Researcher: The target is a DUF4166 domain-containing protein from Paracoccaceae, and the design is a 79-residue minibinder.

Target: MTETRSTHMTADVSRWQGHSSVRRGTSLWSRLLGQAFGFPAAGDQIPVEVTKTVTDSGEAWQRTFGARIFRSHLAATPHGMTERFGPFTFILGLTVENGVLHYPVDAGRLGPLPLPRWLLPSSEAREYVEGGVFRFDVKLRAPLTGDLLVHYQGTLTPATMDTRRPETST

Starting design: MSRSDEEARRIFRRLREFLEEVKEYLGSPAVVRFLRLLKRAVRRLGRRSDNPSVKYYSRELYREIKEVLRESEEILALQ

A model of the two together, with the target as the first chain:
Amino acid sequence: MTETRSTHMTADVSRWQGHSSVRRGTSLWSRLLGQAFGFPAAGDQIPVEVTKTVTDSGEAWQRTFGARIFRSHLAATPHGMTERFGPFTFILGLTVENGVLHYPVDAGRLGPLPLPRWLLPSSEAREYVEGGVFRFDVKLRAPLTGDLLVHYQGTLTPATMDTRRPETST
Amino acid sequence: MSRSDEEARRIFRRLREFLEEVKEYLGSPAVVRFLRLLKRAVRRLGRRSDNPSVKYYSRELYREIKEVLRESEEILALQ
């Protein structure tokens, strides 16, 4: 390992920005879950910032939707990908359909306690590039009832983790 | 009983059933963190609701979570 690579990898923190629309579910259950997890308020053209930091075991993600900050940690495992959010760990699948990446929630745990199926949210999380722009579309439905929890979709300005400015490359 | 009251009763019943399973894991810091998150969310929901049934069920669940948290603090202190 070289110091040169470590120096150029001072951008082990990468930042992305864009905008998102957010819709929230209105049922009692959806409101309780939204309050417990602090989902962003509904709105259009909400500023989004994503900060990704490389860690020993994966990546720490900080997502900012307006004034709301969400932190999670993503890690690859021999059996899939995990996302740790607060005291929860979710096991995410990865499928590709028509050039679109999907991240369904396959399982979850609360610490060592496996979550029963009726407590797993139903998820359709898609990420794709369209017209040269990175796009995301995430819809979560509440466990038990199937009510909408949150639907957010938007764009992020492309950023590369190994980028130097194109006009300033040496 | 209205549909809103029946929805509240069903949801809070399920949460109390899950709370019973959680009691098997009170030595886990993750479980304790969950209980603190749930306690805060339930209190806020009850304080902001205009529905008397929601206020009643949320108050009852809040009390139960507080008692479970007191027990968990004793368990973690022994570790």

How does the binder sit?

Modeller: All structures and outcomes here are computed, and none is measured. On the binder's first helix, Ile11 and Leu15 meet target Trp29, while Phe18 lies against a nonpolar loop including target Leu113, Trp118 and Leu119. The second helix stretches from target Pro87, Phe88 and Leu110 to the helix bearing target Leu28, Leu32 and Gln35.

Researcher: What does Arg14→Lys do in the first helix?

Modeller: Predicted binding is improved, making this the baseline. Lysine keeps arginine's charge and its contacts with target Trp118 and Leu144, while binder Arg10 gains Leu144 and binder Ala30 gains Leu110. The slimmer side chain may let the binder settle closer.

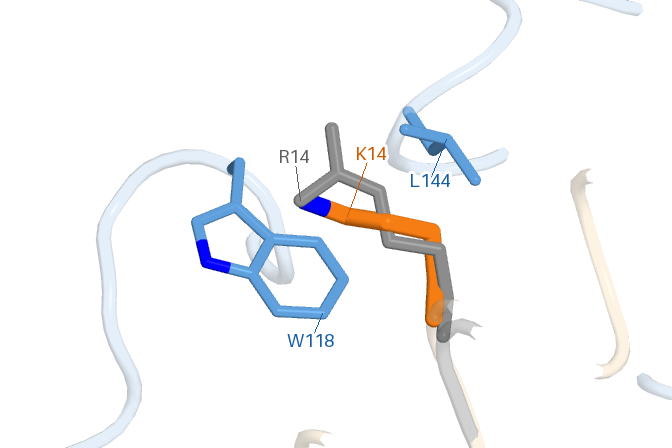
Arg14→Lys beside target Trp118 and Leu144, with the old side chain gray, the new one orange and target residues blue. These views use one predicted model apiece and draw its polar contacts as dashes; some don't hold up in repeat predictions, and the text doesn't count them.

Researcher: And Phe34→Val, in the second helix?

Modeller: Predicted binding is essentially unchanged, so the baseline stays. Valine still reaches target Phe88 and Leu110, although binder Phe18 and Ala30 lose Leu110. An aromatic ring seems dispensable here.

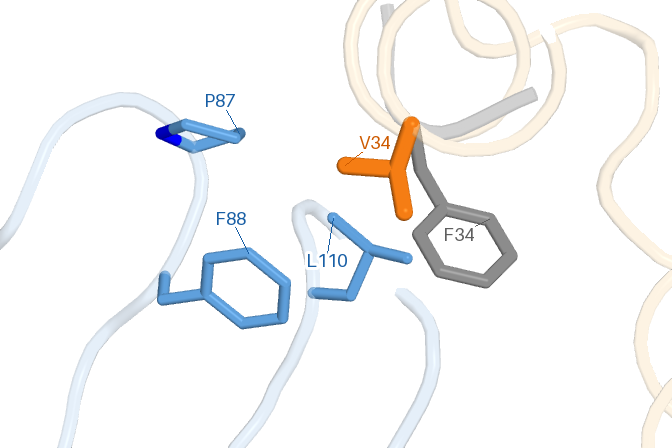
Phe34→Val with target Pro87, Phe88 and Leu110.

Researcher: What about Ile11→Met/Leu45→Ile, in the first and second helices?

Modeller: The pair is predicted to destabilize the complex greatly. Both keep their partners around target Leu28, with methionine adding Leu32 and isoleucine adding Arg31. Some contacts fade near target Gly86, Pro87 and Leu110, but the contacts hardly explain so large a drop.

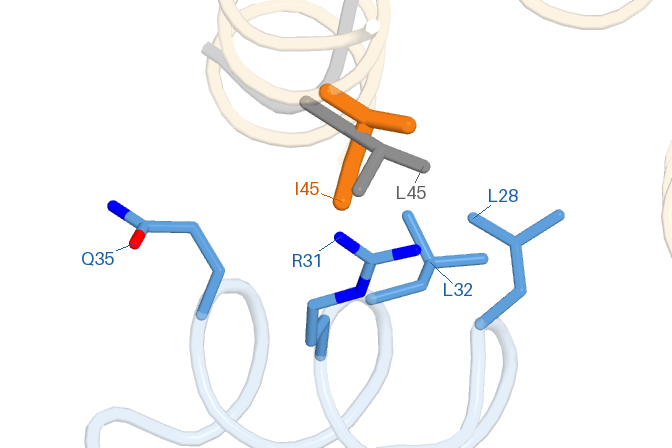
Leu45→Ile among target Leu28, Arg31, Leu32 and Gln35.

Researcher: How does Tyr25→Leu/Leu45→Lys fare?

Modeller: Predicted binding is sharply reduced, with no reliable placement of the binder. In the baseline, loop residue Tyr25 rests against target Pro112 and Leu113, and Leu45 against target Leu28 and Leu32. Losing the ring or putting a charge beside those leucines could be responsible.

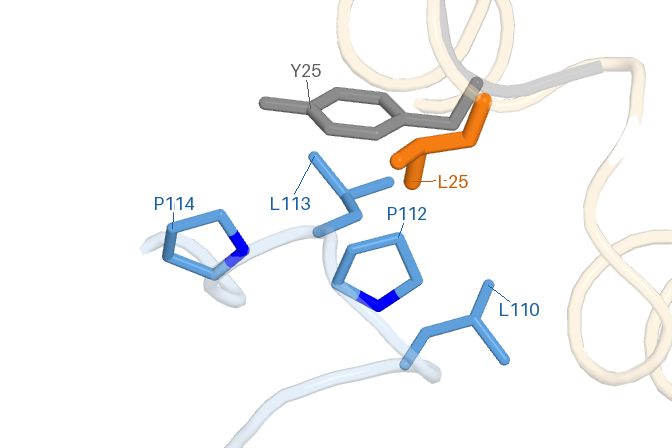
Tyr25→Leu, overlaid on the baseline pose, near target Pro112 and Leu113.

Researcher: What happens with Val42→Leu in the second helix?

Modeller: It is predicted to destabilize the complex. Valine only grazes target Leu32, whereas leucine makes full contact, but binder Ala30 loses target Leu110. Extra bulk may lever the helix's other end away.

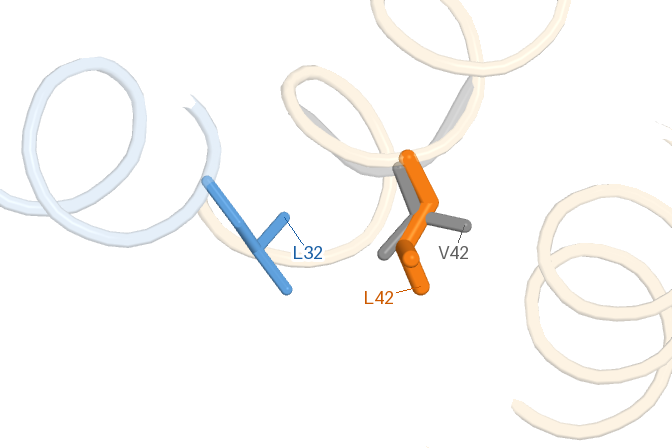
Val42→Leu beside target Leu32.

Researcher: And Leu15→Glu, in the first helix?

Modeller: Predicted binding is greatly reduced, and the binder's position becomes uncertain. Leucine lies against target Trp29. Glutamate there would probably have to shed water without a compensating positive partner.

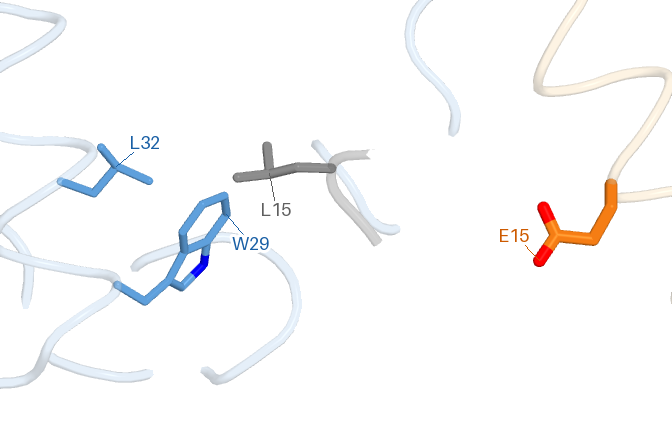
Leu15→Glu, overlaid on the baseline pose, near target Trp29 and Leu32.

Researcher: What comes of Lys14→Arg/Ala41→Gln?

Modeller: This trial is predicted to destabilize the complex strongly. The restored arginine keeps target Trp118 but loses Leu144. In the second helix, alanine touches target Gln35 and Ala36, while glutamine retains only Gln35. Arginine is already the less favored residue at 14, and glutamine may add crowding, though it is never tried separately.

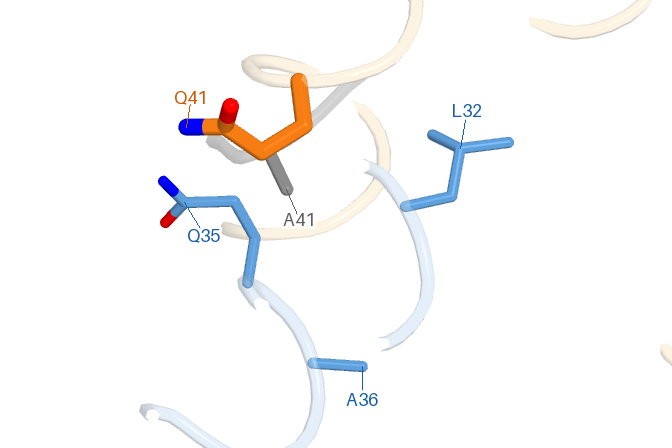
Ala41→Gln with target Leu32, Gln35 and Ala36.

Researcher: What about Phe12→Asn/Lys14→Glu, both in the first helix?

Modeller: Predicted binding is much reduced, and no dependable arrangement emerges. Phe12 only skims target Leu28, so it may mainly support the binder's own fold. Glutamate reverses the charge beside target Trp118 and Leu144 and offers less hydrocarbon than lysine. Either substitution could be at fault.

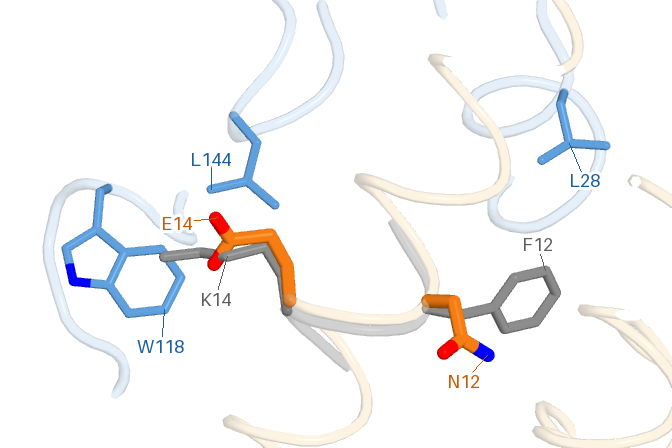
Phe12→Asn/Lys14→Glu with target Leu28, Trp118 and Leu144.

Researcher: And Ile11→Tyr/Phe18→Met, along that same helix?

Modeller: Together they are predicted to destabilize the complex severely. The binder adopts a different pose, with both new residues against target Pro78. Position 11 leaves target Leu28 and Trp29, and position 18 leaves the broad patch around Leu113 and Trp118. Tyrosine may be too bulky, or methionine a poor replacement for a flat ring.

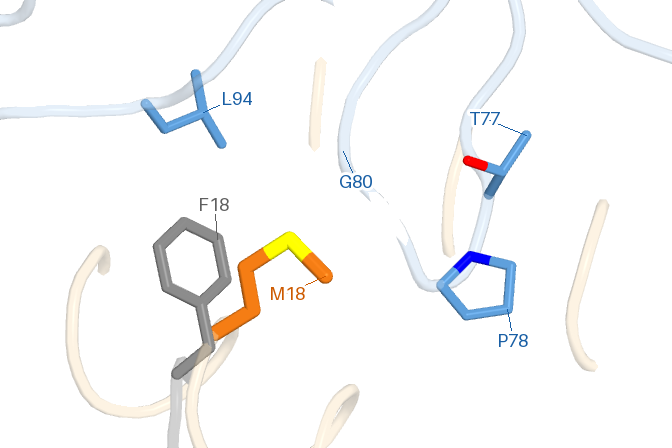
Phe18→Met, with the old binder overlaid on the new pose, near target Thr77, Pro78, Gly80 and Leu94.

Researcher: How does Glu7→Phe/Arg44→Tyr do?

Modeller: Predicted binding is heavily reduced. In the first helix, Glu7 sits near the like-charged target Asp147, and in the second, Arg44 lies against target Gln35. The new rings merely brush target Leu144 and Leu28, respectively. The binder shifts, taking Ile11 off target Leu28 and Trp29, which probably outweighs any relief of repulsion.

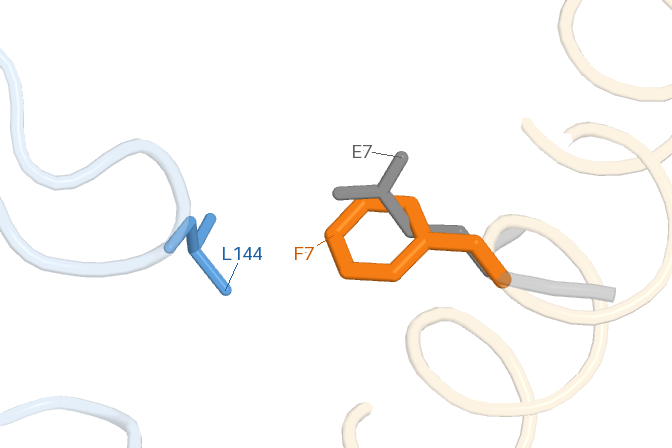
Glu7→Phe, with the old binder overlaid on the new pose, near target Leu144.

Researcher: What does Glu7→Lys/Ser28→Pro give?

Modeller: A large destabilization of the complex is predicted, with no trustworthy pose. Lysine might be expected to suit target Asp147, but proline could distort the loop where binder Ser28 meets target Pro112. Alternatively, glutamate may be useful at 7, since both trials replacing it fare poorly.

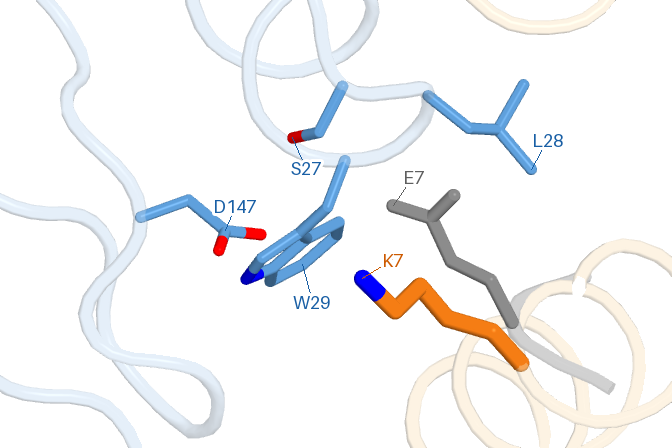
Glu7→Lys, overlaid on the baseline pose, near target Ser27, Leu28, Trp29 and Asp147.

Researcher: And Ala30→Asp/Ala41→Gly, in the second helix?

Modeller: These are predicted to stabilize the complex, and both enter the baseline. Aspartate keeps alanine's contact with target Pro87, trades Leu110 for Gly111, and forms a salt bridge with Arg84. Glycine has only light contact with target Gln35 and Ala36, but binder Leu37 now meets target Phe37, Val42 meets Leu32, and Arg44 hydrogen-bonds to Gln35's backbone. Charge pairing and a closer approach may both contribute.

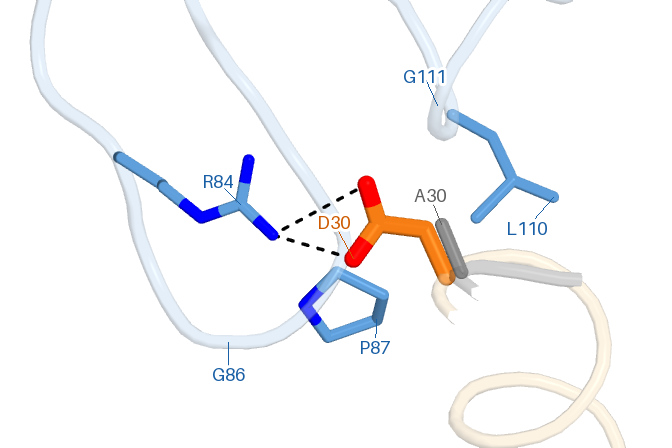
Ala30→Asp among target Arg84, Gly86, Pro87, Leu110 and Gly111.

Researcher: What about Leu15→Lys/Tyr25→Gln?

Modeller: Predicted binding is drastically reduced, leaving the binder's placement unresolved. Polar side chains replace those covering target Trp29, Pro112 and Leu113. Position 15 now fares poorly with either charge, suggesting a need for nonpolar contact, although glutamine may share responsibility here.

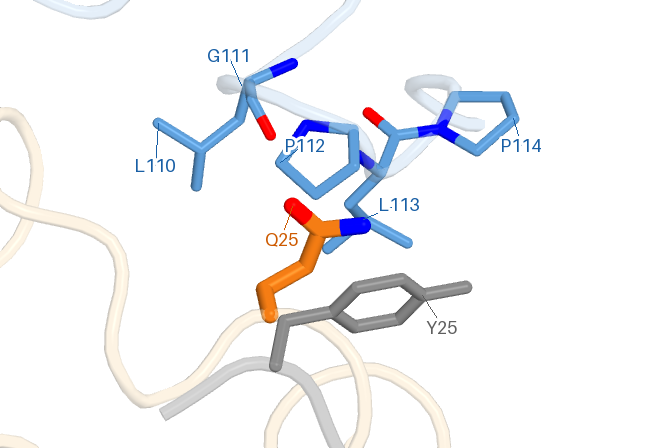
Tyr25→Gln, overlaid on the baseline pose, near target Pro112 and Leu113.

Researcher: How does Ser4→Glu/Arg33→Met turn out?

Modeller: Predicted binding is improved, and both substitutions are carried forward. Early in the first helix, serine has no steady partner, whereas glutamate forms a salt bridge with target Arg31. Binder Glu7 also gains a hydrogen bond to target Trp29's backbone. In the second helix, methionine keeps arginine's contacts with target Gly86 and Pro87, and being uncharged may suit them better. Their separate contributions are unknown.

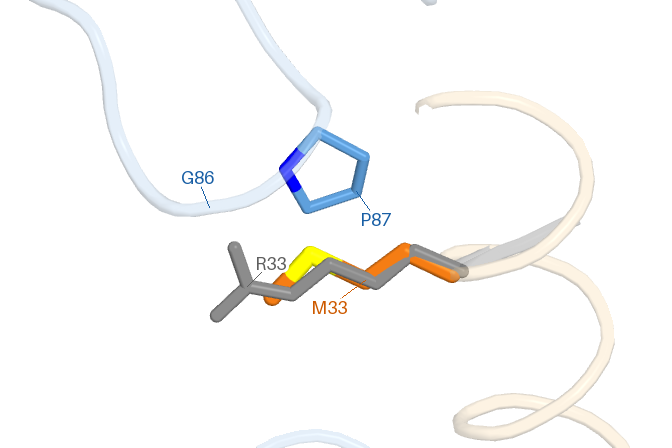
Arg33→Met beside target Gly86 and Pro87.

Researcher: And Leu45→Glu, in the second helix?

Modeller: The substitution is predicted to destabilize the complex. Glutamate still touches target Leu28 and Leu32 and forms a salt bridge with Arg31, but binder Glu4 loses its own bridge to that arginine, and Glu7 loses its hydrogen bond. The trial seems to exchange one ion pair for another while placing charge against leucines.

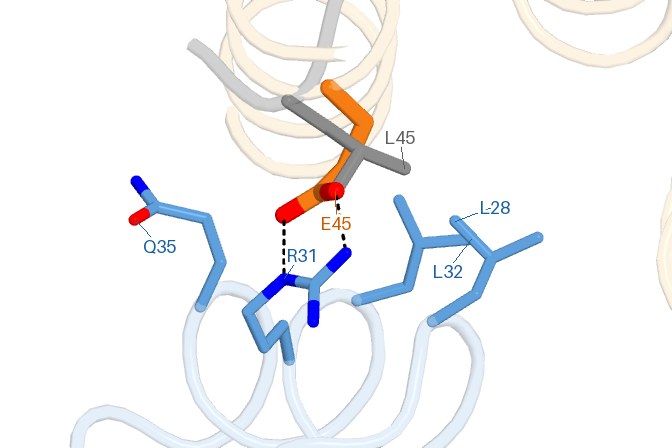
Leu45→Glu among target Leu28, Arg31, Leu32 and Gln35.

Researcher: Which design is best overall?

Modeller: The one carrying Ser4→Glu/Arg14→Lys/Ala30→Asp/Arg33→Met/Ala41→Gly. Its predicted binding is greatly improved over the start, and its interface is modelled with confidence.

Final design: MSREDEEARRIFRKLREFLEEVKEYLGSPDVVMFLRLLKRGVRRLGRRSDNPSVKYYSRELYREIKEVLRESEEILALQ

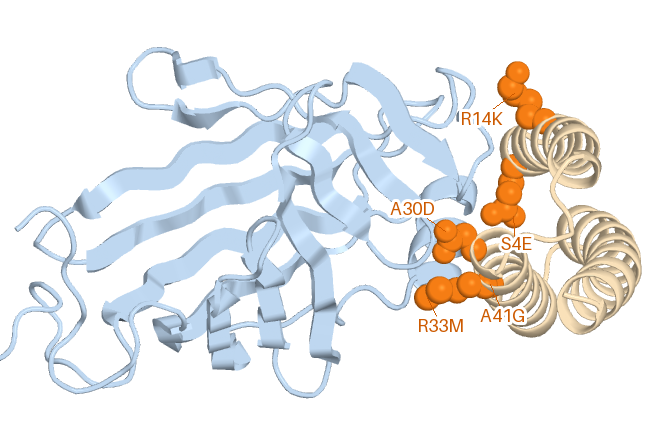
The whole final complex, with the target pale blue, the binder pale orange and side chains differing from the start as orange spheres.

Researcher: What does this target want from a binder?

Modeller: The predictions favor a nonpolar center with charge pairing at its edges. Binder Ile11 and Leu15 cover target Trp29, Phe18 and Tyr25 cover the loop around target Leu113, and Leu45 meets target Leu28 and Leu32. Lysine is preferred to arginine at binder position 14, while 34 accepts phenylalanine or valine. Binder Glu4 and Asp30 pair with target Arg31 and Arg84, in designs that also bring Met33 and Gly41.

The predictions disfavor charge at binder positions 15 and 45 and extra bulk at 42, and possibly at 41. They also favor keeping Glu7, Ile11, Phe18 and Tyr25, though that evidence comes from paired substitutions. A new contact is best judged alongside whatever it displaces.